Researcher: How does a small protein grip a surface that mixes positively charged arginines and lysines with aromatic and greasy patches? The target is a DUF3268 family zinc-finger domain-containing protein from Burkholderia, possibly just one domain of it.

Target sequence: MTQLAEAFDRATGDKTPWNPSRRAVRRVLNPLPAPTVCRFCGGSVHIVRNSEIYGREYGEWPWAFLCRKCGAYVGMHPQTGIPLGTLADGPTRAARKRAKAAFQPLWQTRVMTRSAAYSWLAGRLGIAVGECHVGWFDVAMCDRVVEIINEGRPQ

Starting 64-residue minibinder: MTEDEAYEEIEKLRKKYPKFGYVDMQLLLERRFKNKLSKEDYDKIIDLFQMNYTETDFEDALLQ

Modeller: All the structures and outcomes here are computed predictions, and real binding may differ. Each trial mutates the running best, initially this starting design, and is compared with it.

Researcher: Would E to L at position 30, in helix 2, make the binder better?

Modeller: Probably not; it looks far worse, with no reliable docking predicted. The glutamate only grazes target R27, so contacts explain little. Losing a negative charge near that arginine may matter.

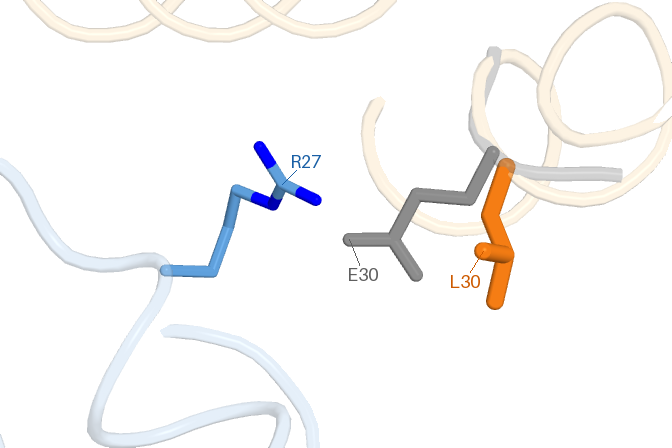
E to L at position 30 is overlaid on the earlier pose near target R27, with the old side chain gray, the new orange and target residues blue. Throughout, dashed lines are the polar contacts of just the one model drawn; a bond that most other predictions lack is treated as absent in the text.

Researcher: Does N to D at position 52, in helix 3, weaken the hold?

Modeller: Yes, the predicted hold is greatly reduced. The asparagine's backbone hydrogen-bonds to target K100, whereas aspartate merely brushes K100 and Q104. The binder shifts, gaining contacts through helix 1 but losing helix 2 packing on target W61, P78 and L84.

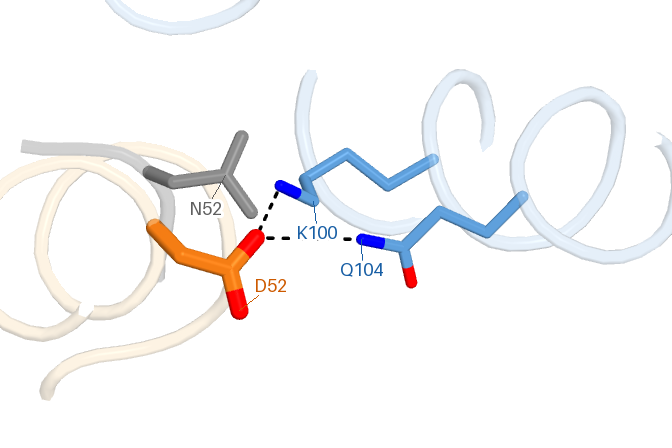
N to D at position 52 is shown near target K100 and Q104, with the old binder overlaid on the new pose.

Researcher: What's the verdict on T to R at position 56, in helix 4?

Modeller: Unfavorable: much weaker predicted binding, with no dependable pose. Threonine rests against target R93 and K97, where a long, positive side chain plausibly brings crowding and repulsion.

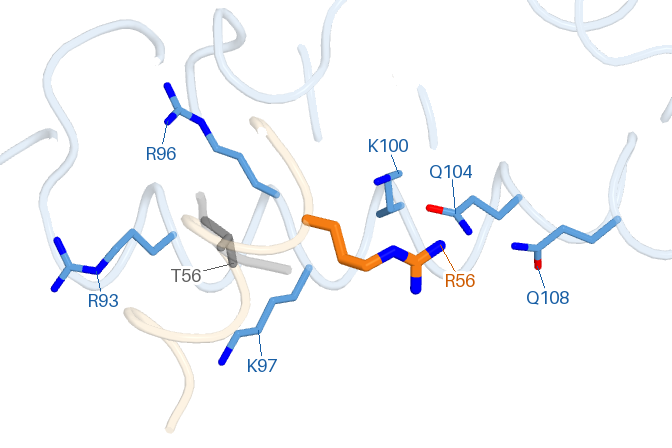
T to R at position 56 is overlaid on the earlier pose near target R93, R96, K97 and K100.

Researcher: Would E to L at position 3 with F to M at position 20 help?

Modeller: Probably not; the pair looks far worse, leaving placement uncertain. In helix 1, binder E3 forms a salt bridge with target R114 and a hydrogen bond to S115, both impossible for leucine's side chain. Binder F20, in a loop, lies against target Q3, L4 and A7, and methionine lacks its flat ring. Either loss could be responsible.

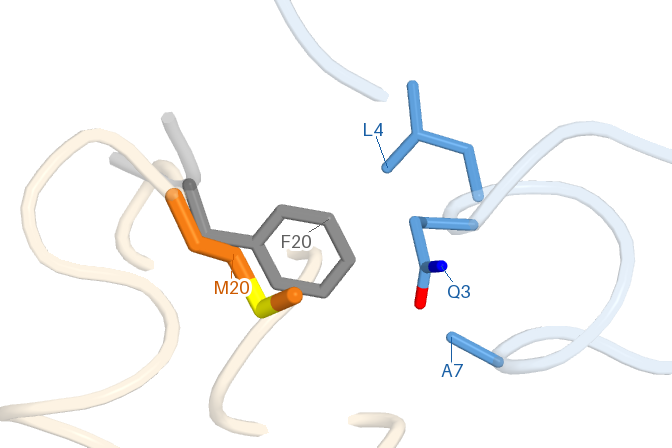
F to M at position 20 is overlaid on the earlier pose near target Q3, L4 and A7.

Researcher: Does Y to H at position 17 with N to D at position 52 loosen the grip?

Modeller: Yes, the modelled grip is far weaker. The loop tyrosine skims target Q3, and histidine finds no lasting partner. Binder D52 now makes a salt bridge with target R114, packs against W107 and hydrogen-bonds to K100, Q104 and Y118. Yet the binder again shifts and loses helix 2 packing, suggesting that local gains cannot repay that displacement.

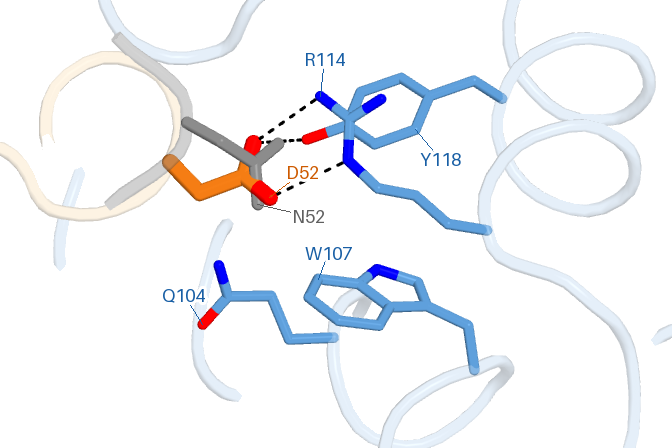
N to D at position 52 is shown near target Q104, W107, R114 and Y118, with the old binder overlaid on the new pose.

Researcher: What's the verdict on L to Q at position 48 with E to R at position 55?

Modeller: Unfavorable: binding is predicted to fall sharply, and no convincing pose emerges. Binder L48, in helix 3, leans on target R114. Binder E55, in helix 4, hydrogen-bonds to the backbone of target G75 and touches L84. One mutation makes a greasy contact polar and the other reverses a charge; their effects cannot be separated.

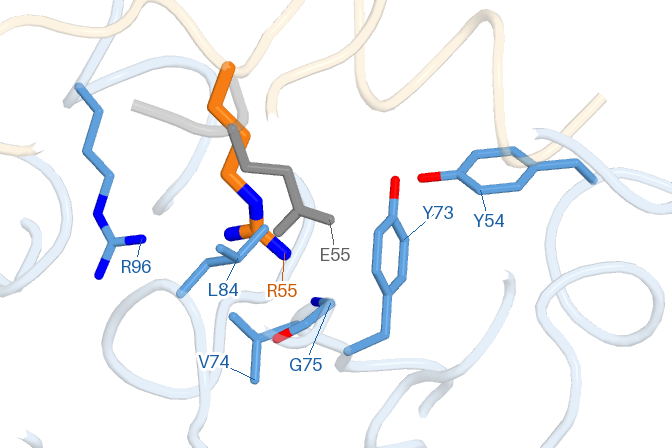
E to R at position 55 is overlaid on the earlier pose near target Y73, V74, G75 and L84.

Researcher: Would L to I at position 62 with L to K at position 63 improve helix 4's fit?

Modeller: Probably not; the design looks worse. Isoleucine keeps the packing on target Y54 and Y58 but loses a backbone hydrogen bond to Y58. Lysine gives up position 63's contact with target Y54, perhaps because a charged tip suits that ring less than leucine. The pose also shifts, costing binder V23 and D24 contacts.

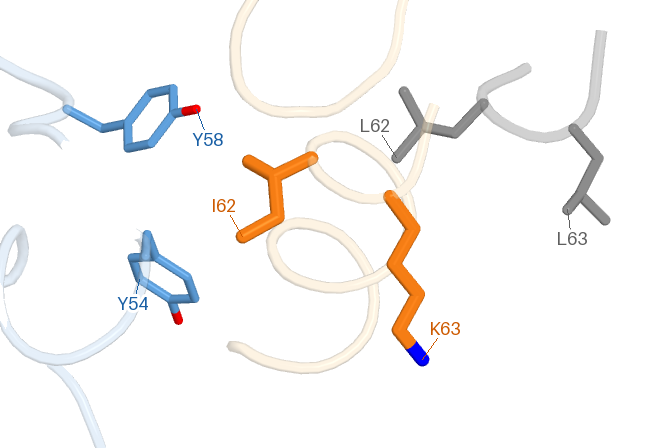
L to I at position 62 and L to K at position 63 are shown near target Y54 and Y58, with the old binder overlaid on the new pose.

Researcher: Does L to E at position 48 with T to H at position 54 reduce the hold?

Modeller: Yes, the computed hold drops steeply, with no trustworthy docking. Glutamate might seem a natural partner for target R114, but leucine may suit its hydrocarbon stem. Binder T54, in a loop, nestles against target H133, V134 and G135, where histidine could be too bulky. Neither explanation is tested alone.

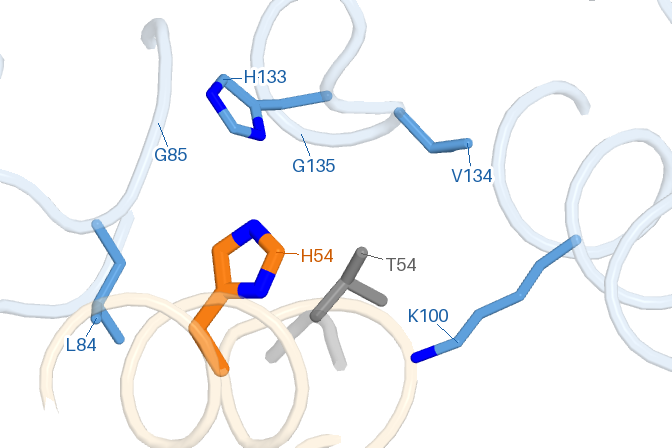
T to H at position 54 is shown near target K100, H133, V134 and G135.

Researcher: What's the verdict on D to Q at position 4, in helix 1?

Modeller: Favorable: stronger predicted binding. Aspartate has no consistent partner, while the longer, neutral glutamine packs against target R110, so reach may matter more than charge here. Elsewhere, binder E59 gains contact with target K97 but loses its bond to Y73, and binder M51 loses some packing. Binder Q4 joins the running best.

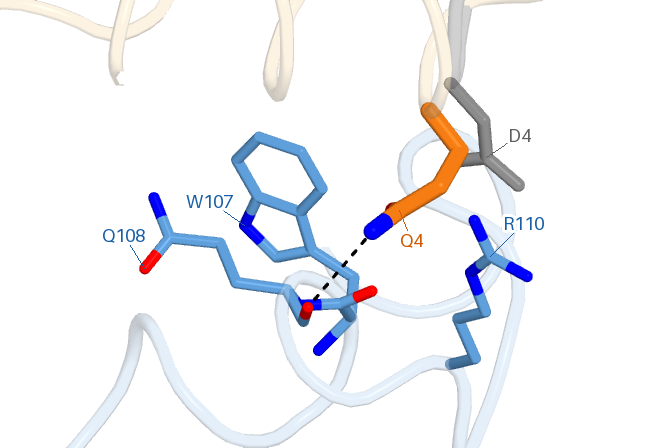
D to Q at position 4 is shown near target W107, Q108 and R110.

Researcher: Would V to A at position 23 with L to I at position 62 make it better?

Modeller: Probably, yes, and both are carried forward. In helix 2, valine touches target W61 and P78, while alanine keeps only P78. Isoleucine, like leucine, lies against target Y54 and Y58. These contacts don't explain the gain. A smaller residue at 23 may seat more easily, but neither mutation can take sole credit.

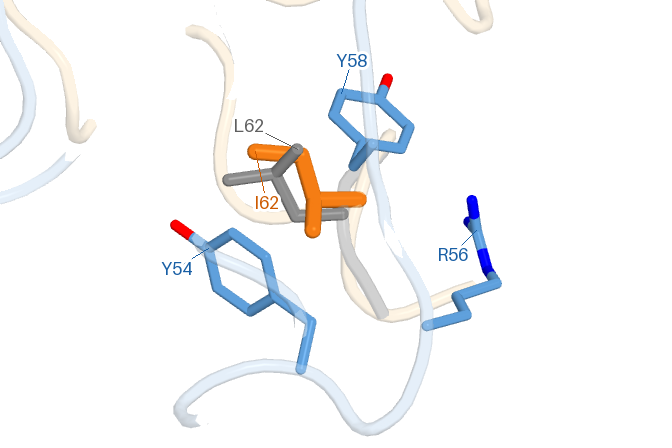
L to I at position 62 is shown near target Y54, R56 and Y58.

Researcher: Does M to K at position 51, in helix 3, weaken the hold?

Modeller: No, the predicted hold is about the same. Both side chains pack against target L29. Lysine adds a backbone hydrogen bond with target R114 but brings like charges together, and those effects may cancel. Methionine stays.

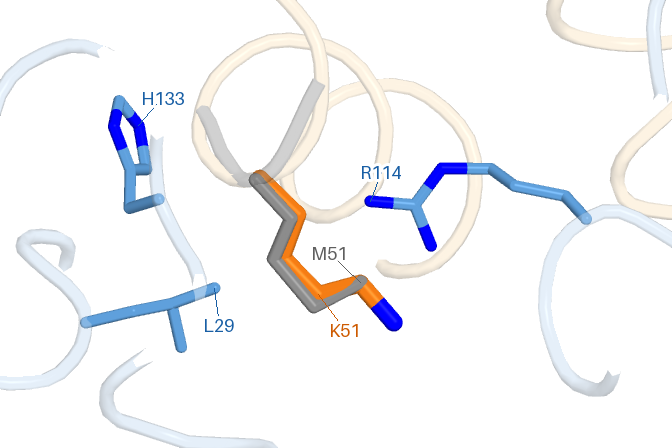
M to K at position 51 is shown near target L29, R114 and H133.

Researcher: What's the verdict on K to R at loop position 34?

Modeller: Indifferent: no real change in predicted binding. Either residue puts a positive charge near target R23, so any repulsion presumably persists. The running best keeps lysine.

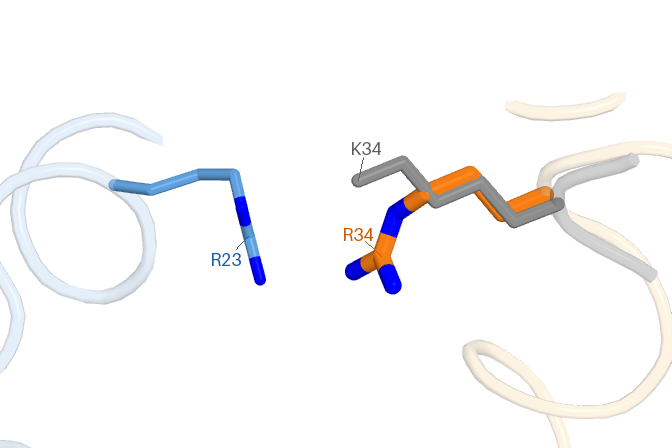
K to R at position 34 is shown near target R23.

Researcher: Would E to D at position 8, in helix 1, be an improvement?

Modeller: Probably not; it looks essentially unchanged. Both acids form a salt bridge with target R110, whose flexible side chain can presumably accommodate either length. Glutamate remains.

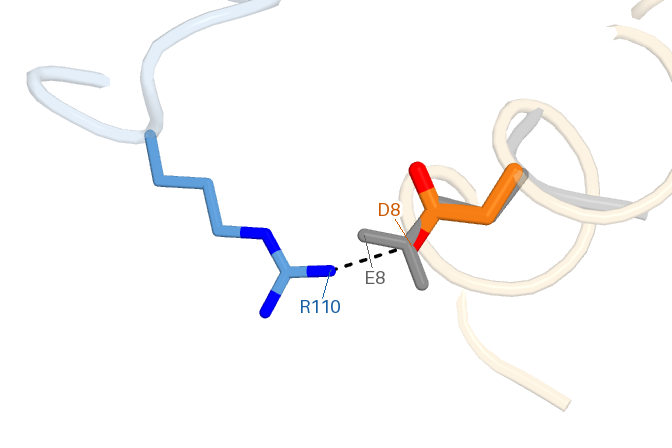
E to D at position 8 is shown near target R110.

Researcher: Does A to Y at position 23 loosen the grip?

Modeller: Yes, the predicted grip is far weaker, with no credible pose. Alanine sits against target P78. Since valine also docks here, the likeliest reading is a space that admits small side chains but not a tyrosine ring.

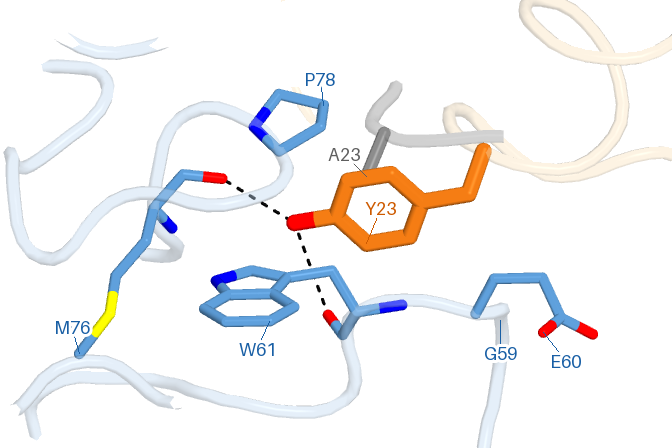
A to Y at position 23 is shown near target E60, W61, M76 and P78.

Researcher: What's the verdict on D to G at position 24, in helix 2?

Modeller: Unfavorable: weaker predicted binding. Aspartate packs against target F8 and G59 and hydrogen-bonds to the backbone of E60. Glycine bonds to E60 through its own backbone but loses the packing, and may make the helix floppier. Despite some gains elsewhere, binder L27 and T54 also lose contacts.

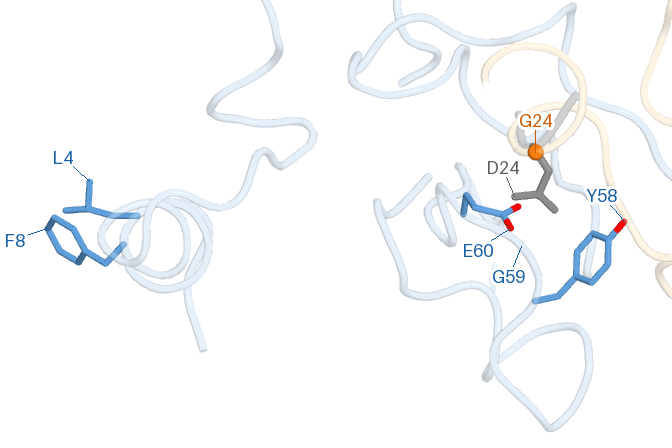
D to G at position 24 is shown near target F8, G59 and E60.

Researcher: Would A to Y at position 61, in helix 4, make the binder better?

Modeller: Probably, yes. Alanine hardly reaches target Y58, whereas tyrosine packs against it and hydrogen-bonds to target R56. Binder F58 gains a backbone bond to target Y58, and binder I62 now touches R56. These gains apparently outweigh binder E59's lost salt bridges with target R93 and K97. The tyrosine enters the running best.

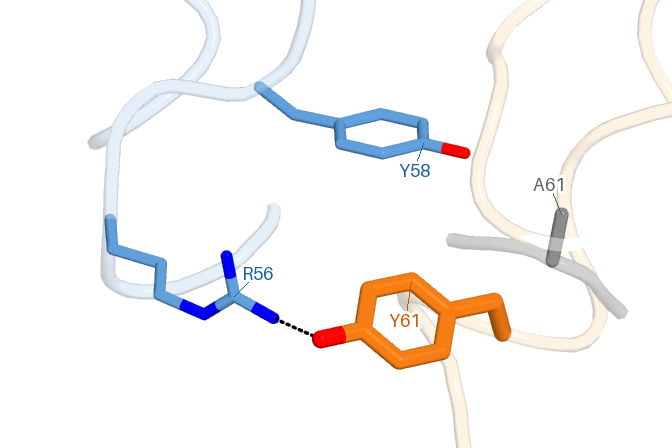
A to Y at position 61 is shown near target R56 and Y58.

Researcher: Does E to L at position 55 with Y to V at position 61 reduce the hold?

Modeller: Yes, a large reduction is predicted. Leucine packs against target Y73 and L84 but cannot make glutamate's bond to the G75 backbone. Valine loses the bond to target R56 and scarcely meets Y58. Both remove a hydrogen bond, and either could contribute.

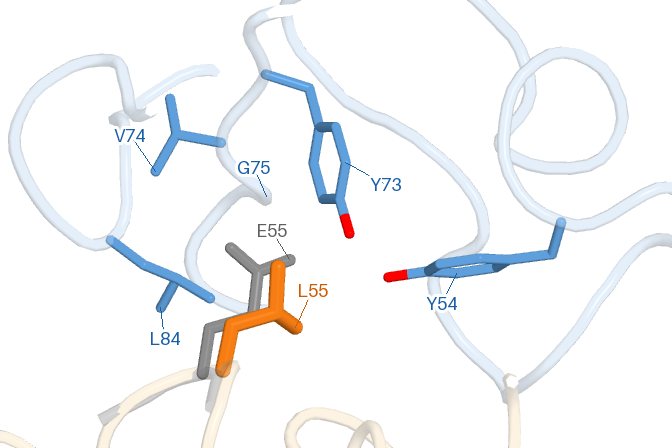
E to L at position 55 is shown near target Y73, V74, G75 and L84.

Researcher: Which design is best overall?

Modeller: The one with D to Q at position 4, V to A at 23, A to Y at 61 and L to I at 62. It is predicted to bind far better than the start, with a confidently modelled interface.

Final sequence: MTEQEAYEEIEKLRKKYPKFGYADMQLLLERRFKNKLSKEDYDKIIDLFQMNYTETDFEDYILQ

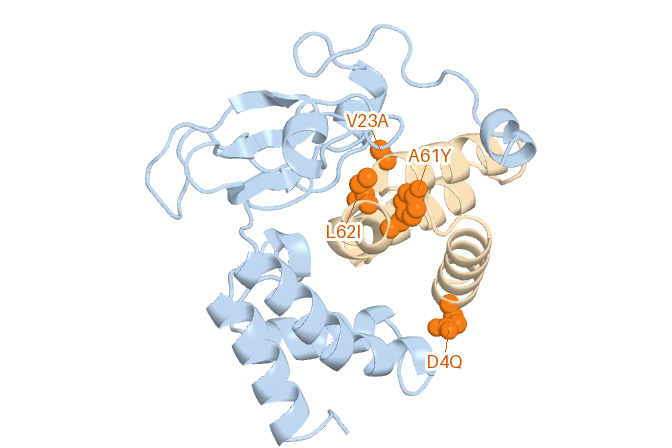
The final complex shows the target in pale blue, the binder in pale orange and side chains that differ from the start as orange spheres.

Researcher: What does this target want from a binder?

Modeller: The predictions favor an aromatic hydrogen-bonding residue at binder position 61, facing target R56 and Y58, with greasy neighbors at 62 and 63 against target Y54. They favor glutamine at binder position 4 and either acid at 8, both meeting target R110. Binder position 23 suits a small side chain, 24 aspartate over glycine, 30 glutamate over leucine, and 52 neutral asparagine.

Binder E3, F20, L48, T54 and E55 also look worth keeping, though the evidence comes from paired mutations. Binder D43, D47, D57 and D60 form modelled salt bridges with target R27, K97 and K100, but are untested.

The predictions argue against bulk at binder position 23, arginine at 56 and aspartate at 52, where even attractive new contacts come with helix 2 losing part of its footing.